# Fitting a minibinder to a DMP19 domain-containing protein

The target was a DNA mimic protein DMP19 C-terminal domain-containing protein from Planococcaceae. The starting design, a 90-residue minibinder of helices, strands and loops, had no reliably predicted position on it. All structures and outcomes here came from computational prediction, not laboratory measurement.

Target sequence: MWKSIEIHKNQLATHQDRWNACIEAVTENSVPPDQGTPKTAWFAYSYFFEMESGGHEAYFYHLDQVIKEYGDERFLQDTEKALQTIGADQHAAIVRQYGKKIWDLYLQVEEQSKQEDYFYEKLAAADKSYYSCEPSLQEYLETFCEENYQNLMTVLDG

Starting design: MENLERAKRIFERLREETGIEISVRREGGELVAIREDPPQEVRASSEDLNKLLEIVRGMLAGFANREKYRRIIRILEENGIDTKRHPEEQ

In silico complex, binder last:
Amino acid sequence: MWKSIEIHKNQLATHQDRWNACIEAVTENSVPPDQGTPKTAWFAYSYFFEMESGGHEAYFYHLDQVIKEYGDERFLQDTEKALQTIGADQHAAIVRQYGKKIWDLYLQVEEQSKQEDYFYEKLAAADKSYYSCEPSLQEYLETFCEENYQNLMTVLDG
Amino acid sequence: MENLERAKRIFERLREETGIEISVRREGGELVAIREDPPQEVRASSEDLNKLLEIVRGMLAGFANREKYRRIIRILEENGIDTKRHPEEQ
């Protein structure tokens, strides 16, 4: 269930205000919602947050418990779908091409596997592809935010 | 005062293990963390060290050296930051 933040409309006056509010709305929800705009936002912003922190390594490290509970193939498919929904097809293709392979290697390295060099080789390739995308994922999310922020929160008139 | 000294110890360890230099000072009711290269300043309430450390994690985005990333995360987690998202909390 989506936990909707409440925010006064005078705190949504600028694009930066609305961007920050969307981030807050997503981060108040530790699990993905079941459907709709909140689900799209949760998956796309969660991928974005972790990619900006430390690339695909951060994405899998910080979300690994959620991925295990949700199901890895379902989680990656829903991330891909969310990225497609906001128009970020190049980013969605990266998740499709690399996501399952890197997740499987992540699990092996966590268990002290001898696959560590291969894991970091795949991370580097996926990260390079991500950071090379034009437009950036941030640009797609900024457009999504302007079109959808009211669907992610409860706006109060004051 | 305790959070300021804790922050200083954490950033000294970060410097020792990764070479990343972050200073911290108190300004009124806030802690201000400053990285000199590239220059960036972040701040949080002096009562909320965990929030400051979360913001510092974000500030260090773009230092995409795999070894440094793991060391950064280990230091933060040893000092009480939970960097993982948990599926059973709302």
């Amino acid at each position: 269930m989506w936990k909707s933040i409440e925010i006064h409309k005078n705190q949504l006056a600028t694009h930066q205000d609305r961007w920050n509010a969307c981030i807050e709305a997503v981060t108040e929800n530790s699990v993905p919602p079941d459907q709709g705009t909140p689900k799209t936002a949760w998956f796309a912003y969660s991928y974005f947050f972790e990619m900006e922190s430390g690339g695909h390594e951060a994405y899998f490290y910080h979300l690994d418990q959620v991925i295990k509970e949700y199901g890895d193939e379902r989680f990656l498919q829903d991330t891909e779908k969310a990225l497609q929904t906001i128009g970020a097809d190049q980013h969605a293709a990266i998740v499709r091409q690399y996501g399952k392979k890197i997740w499987d290697l992540y699990l092996q390295v966590e268990e002290q596997s001898k696959q560590e060099d291969y894991f970091y080789e795949k991370l580097a390739a996926a990260d390079k592809s991500y950071y090379s995308c034009e437009p950036s994922l941030q640009e797609y999310l900024e457009t999504f935010c302007e079109e959808n922020y009211q669907n992610l929160m409860t706006v109060l008139d004051g | 005062m305790e959070n300021l000294e804790r922050a200083k110890r954490i950033f000294e360890r970060l410097r020792e293990e990764t070479g990343i230099e972050i200073s911290v000072r108190r300004e009124g009711g806030e802690l201000v963390a400053i990285r000199e290269d590239p220059p960036q300043e972040v701040r949080a309430s002096s009562e909320d060290l965990n929030k400051l450390l979360e913001i510092v994690r974000g500030m260090l985005a773009g230092f995409a050296n795999r070894e440094k990333y793991r060391r950064i995360i280990r230091i933060l987690e040893e000092n009480g930051i939970d960097t993982k998202r948990h599926p059973e909390e709302q």

## Y69F and E77Q

The design carrying Y69F and E77Q ranked lower than the start. Binder helix 3 lost a hydroxyl group and a negative charge, but neither version docked reliably enough for contacts to explain the decline.

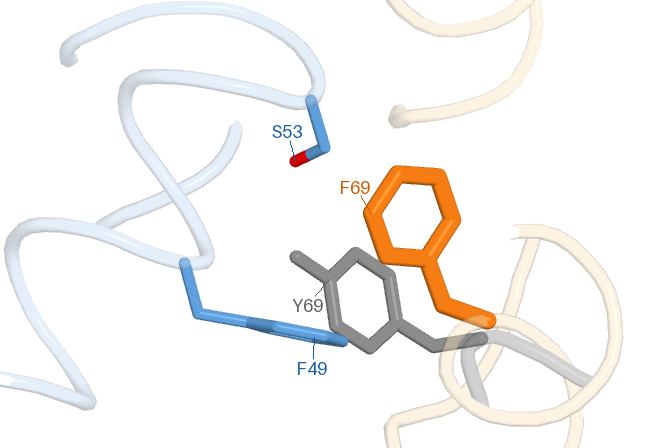
Y69F near target Phe49 and Ser53, with the old binder overlaid on the new pose, the old side chain gray, the new one orange and target residues blue. In every panel, a dashed line is a polar contact in that particular model; the text goes by what most predictions agree on, which may be fewer bonds.

## Q90T

Q90T left the ranking essentially unchanged and was not kept. The binder's last residue became shorter but stayed polar, and the docking remained uncertain.

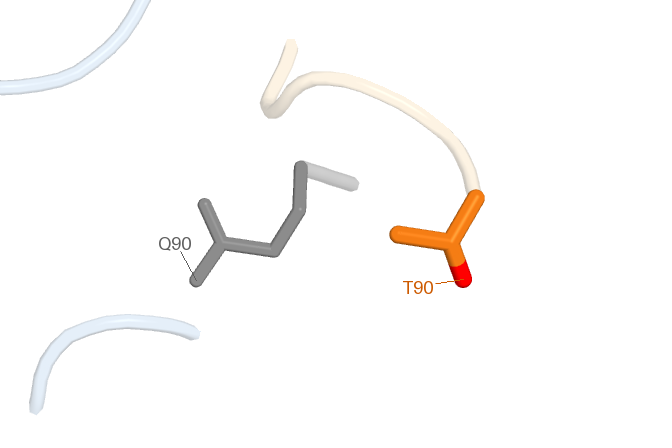
Q90T, with the old binder overlaid on the new pose and no target residue near enough to draw.

## R70Q and I73L

With R70Q and I73L, the design ranked about level with the start, which remained the current lead. Removing a positive charge and reshaping a hydrophobic side chain in binder helix 3 produced no settled interface.

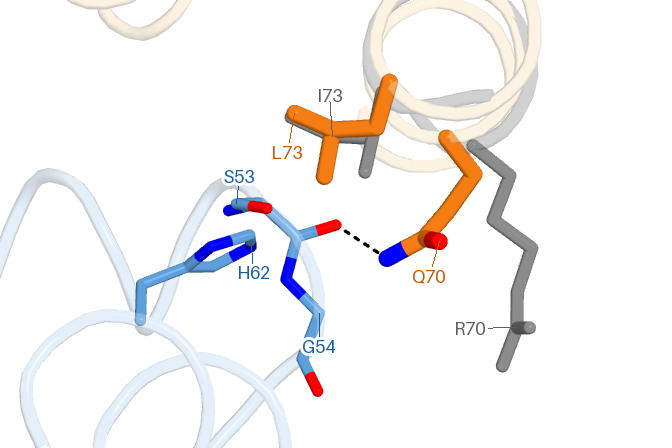
R70Q and I73L near target Ser53, Gly54 and His62, with the old binder overlaid on the new pose.

## R85N and Q90M

R85N and Q90M were predicted to weaken binding. The binder's C-terminal loop traded a cation for a short amide, and a polar end for a hydrophobic one. No trustworthy contacts were available to explain the result.

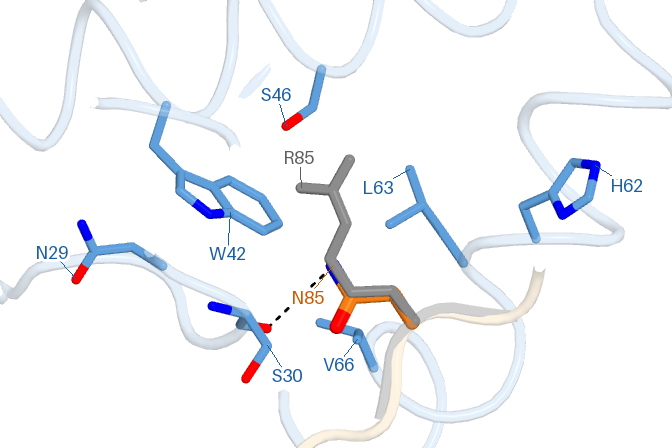
R85N amid target residues including Trp42, Ser46 and His62.

## E77I and K84W

Pairing E77I with K84W lowered the ranking. Hydrophobic side chains replaced charged ones in binder helix 3 and the terminal loop, yet the added nonpolar surface found no definite site.

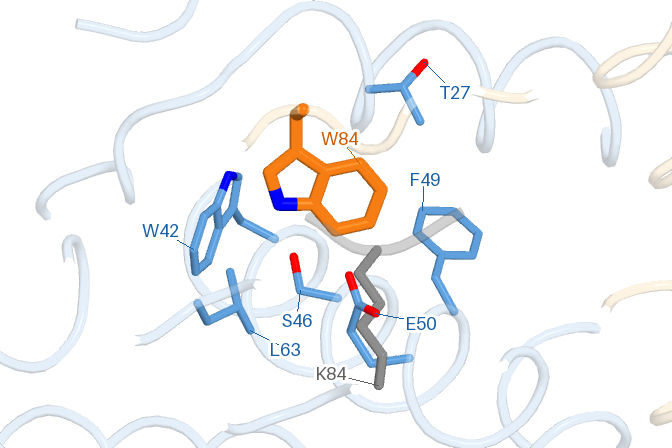
K84W near target Trp42, Phe49 and Leu63, with the old binder overlaid on the new pose.

## R57M and Q90F

Predicted binding weakened with R57M and Q90F. These mutations made binder helix 2 and the chain end more hydrophobic, while the placement stayed unresolved.

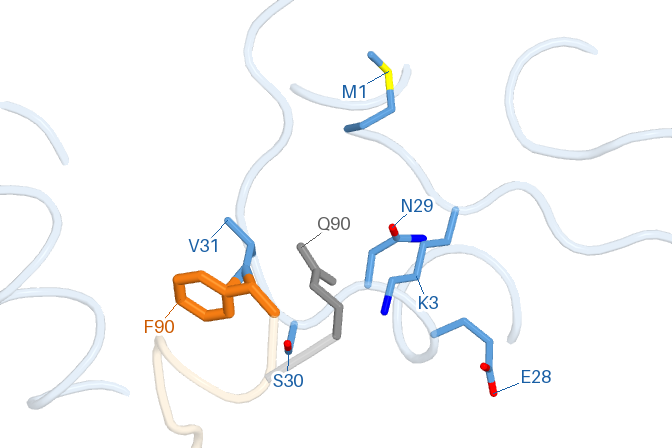
Q90F near target Met1, Asn29 and Val31.

## R57T and H86E

The design with R57T and H86E ranked below the start. Both mutations, in helix 2 and the terminal loop, made the binder more negative. That may have suited an acidic target poorly, although no dependable pose supported the inference.

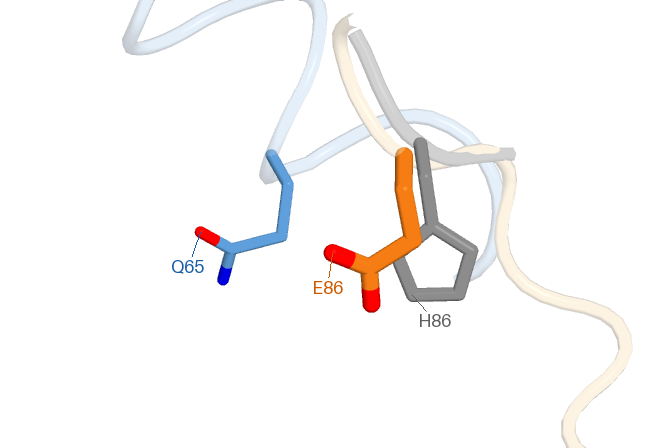
H86E beside target Gln65.

## R70T and K84W

Together, R70T and K84W were predicted to weaken binding. Binder helix 3 and the terminal loop each lost a positive charge. With the docking still uncertain, the cause could not be traced.

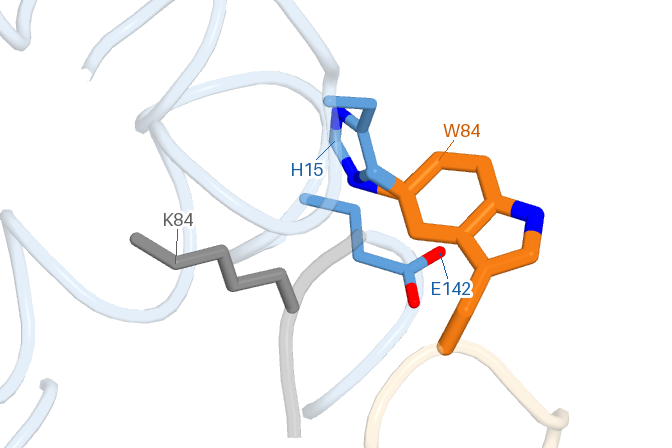
K84W near target His15 and Glu142, with the old binder overlaid on the new pose.

## A61N and T83S

A61N and T83S made little difference to the ranking. One binder loop gained an amide and another lost a methyl group, without defining an interface. The starting design remained the current lead.

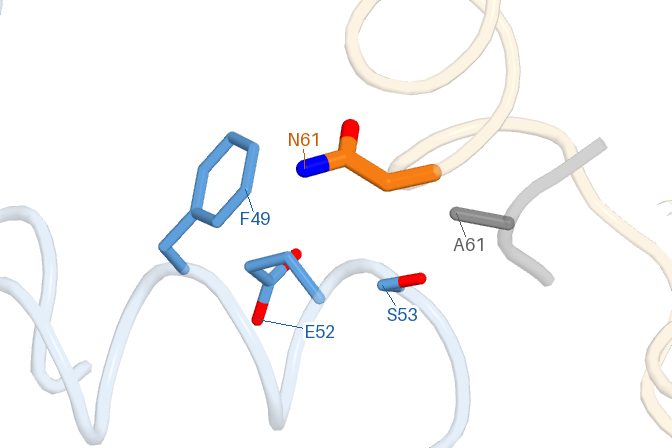
A61N near target Phe49, Glu52 and Ser53.

## E41P and H86R

E41P and H86R were predicted to strengthen binding greatly, and this design became the current lead. The previously unplaced binder now took a definite position, with both mutated loops at the interface. Its Pro41 rested against target Gln16 and made a backbone hydrogen bond to target Asn20, while its Arg86 hydrogen-bonded to target Gln65.

Proline restricts the backbone and may have held its loop ready for contact, whereas arginine offers hydrogen-bond donors at long reach. Both mutations also made the binder's net charge more positive, which plausibly suited the acidic surface. Their contributions could not be separated.

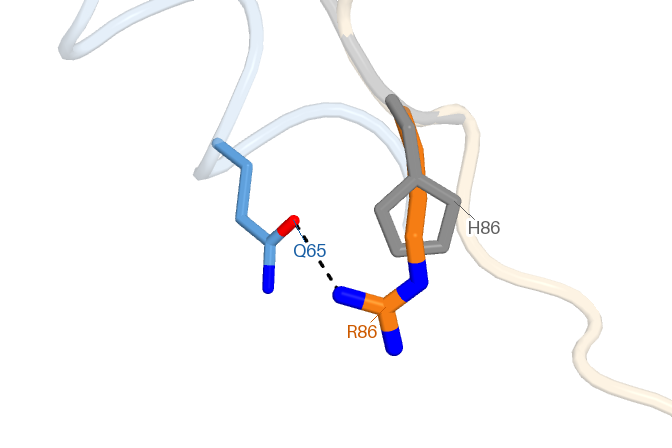
H86R beside target Gln65.

## V42I and M59Q

The modelled interface improved when V42I and M59Q were added, and both were carried forward. In binder strand 3, Ile42 only grazed target Asn20, as valine had. In helix 2, Met59 had lain against target Asn20 and Ile23; Gln59 kept that packing and added a hydrogen bond to the Asn20 backbone. Binder Ile55 also settled against target Glu24.

Glutamine has roughly methionine's reach but a polar tip, making it a plausible source of the gain, although it was not tested alone.

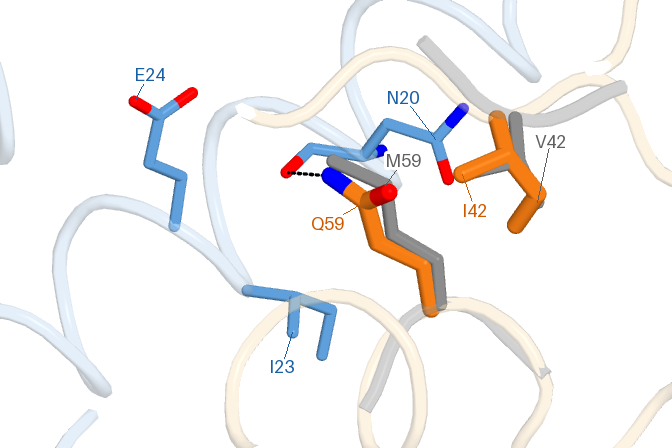
M59Q and V42I with target Asn20, Ile23 and Glu24.

## G62M and R66K

With G62M and R66K, the modelled interface deteriorated sharply, and the pair was dropped. Binder Gly62, in a loop, had skimmed target Phe48, Glu52 and Gln138; methionine instead pressed against target Trp19 and Glu142. In binder helix 3, Lys66 retained arginine's packing on target Tyr131.

The contacts alone did not explain so large a loss. The loop may have needed glycine's small size and flexibility, or lysine may have substituted poorly for arginine's broad guanidinium group.

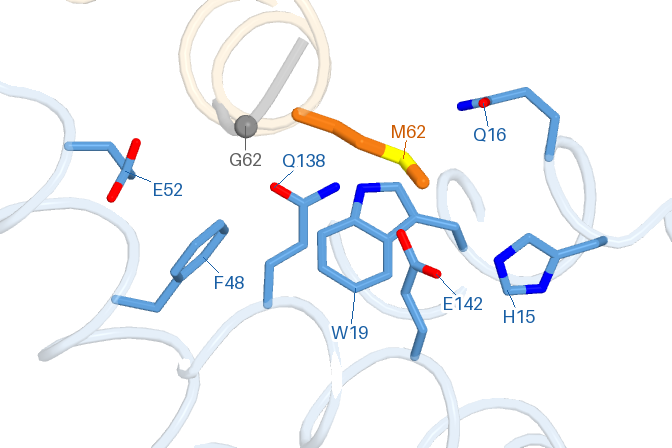
G62M among target residues including Trp19, Phe48 and Glu142.

## K51S and E54R

The K51S and E54R design ranked about the same as the current lead and did not replace it. In binder helix 2, Lys51 had hydrogen-bonded to target Ser30 and the backbone of Thr27, whereas the shorter serine scarcely reached target Glu28. Binder Glu54 had packed against Thr27, which arginine only brushed.

Elsewhere, binder Ile73 and Arg85 gained packing on target Ser53 and Trp42, respectively. The gains and losses may have cancelled.

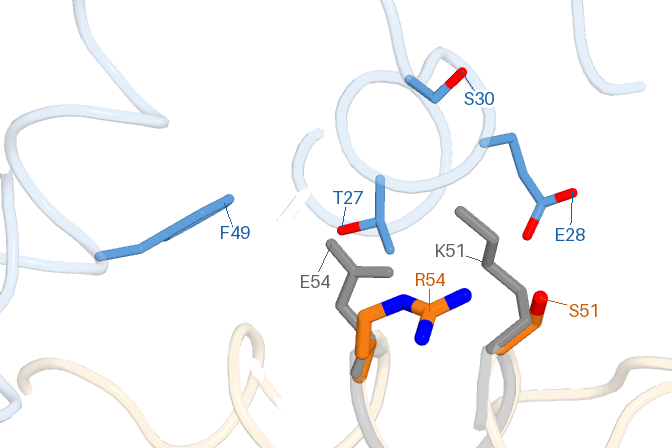
K51S and E54R with target Thr27, Glu28, Ser30 and Phe49.

## A61P and R86Y

A61P and R86Y were predicted to weaken binding severely, and neither was kept. In the binder's loops, Ala61 had sat against target Glu52, but proline made no consistent contact; Tyr86 kept arginine's packing on target Gln65 but lost its hydrogen bond.

Other contacts shifted too. Binder Glu54 and Arg66 lost their packing on target Thr27 and Tyr131, binder Tyr69 moved from target Glu52 to Gly54 and Ala58, and binder Arg57 met target His62. Proline may have distorted its loop, or the loss of arginine's charge and hydrogen bond may have been costly.

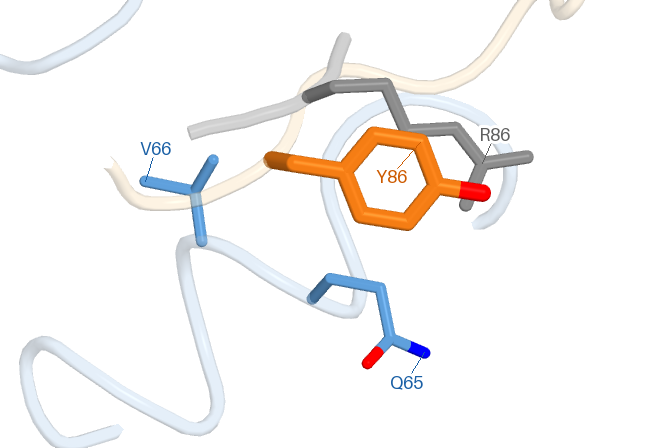
R86Y beside target Gln65 and Val66.

## E54M

E54M alone ranked higher than the current lead and was retained. In binder helix 2, methionine made only glancing contact with target Thr27, where glutamate had packed. The gains lay elsewhere: binder Arg70 hydrogen-bonded to the backbone of target Ser53, and binder Arg85 packed against target Trp42 and hydrogen-bonded to Ser46.

Removing a carboxylate near an acidic surface may have let the binder settle more favorably. E54R had also removed it without a net gain, though the accompanying K51S could have masked a benefit.

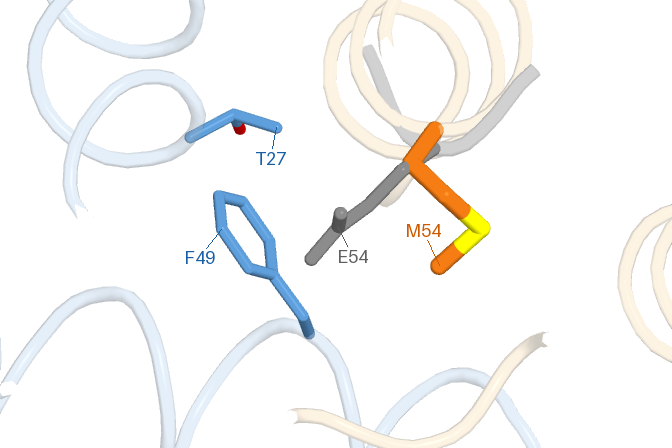
E54M near target Thr27 and Phe49.

## The resulting design

The best design combined E41P, V42I, E54M, M59Q and H86R. It ranked far higher than the start and had a confidently predicted interface.

Final design: MENLERAKRIFERLREETGIEISVRREGGELVAIREDPPQPIRASSEDLNKLLMIVRGQLAGFANREKYRRIIRILEENGIDTKRRPEEQ

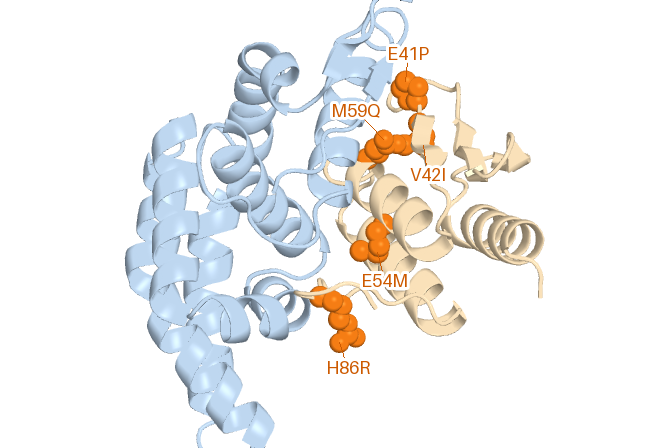
The final complex, with the target pale blue, the binder pale orange and side chains that differ from the start as orange spheres.

## What this target wants from a binder

The predictions favored positive side chains facing the target's carboxylates. Binder Lys51, Arg57, Arg66 and Lys84 formed salt bridges with target Glu28, Glu50, Glu52 and Asp64, respectively. Nonpolar and aromatic packing accompanied them: binder Ile55 on target Glu24 and Thr27, Ala61 on target Phe48, Phe63 on target Trp19, and Tyr69 and Ile73 on target Ser53.

Hydrogen bonds held both ends of the modelled site. Target Asn20 engaged binder Gln40, Gln59 and the backbone of Pro41, while target Ser46, His62 and Gln65 engaged the binder's terminal loop through Thr83, Arg85 and Arg86. The favored binder thus had a rigid residue at 41, a long amide at 59, arginines at 85 and 86, and neutral methionine at 54, the only gain isolated to one mutation.

The predictions disfavored bulk at binder position 62 combined with lysine at 66, and proline at 61 combined with tyrosine at 86. Every design that removed a positive charge at 57, 84, 85 or 86 also ranked lower, although each carried a second mutation that could have shared the blame.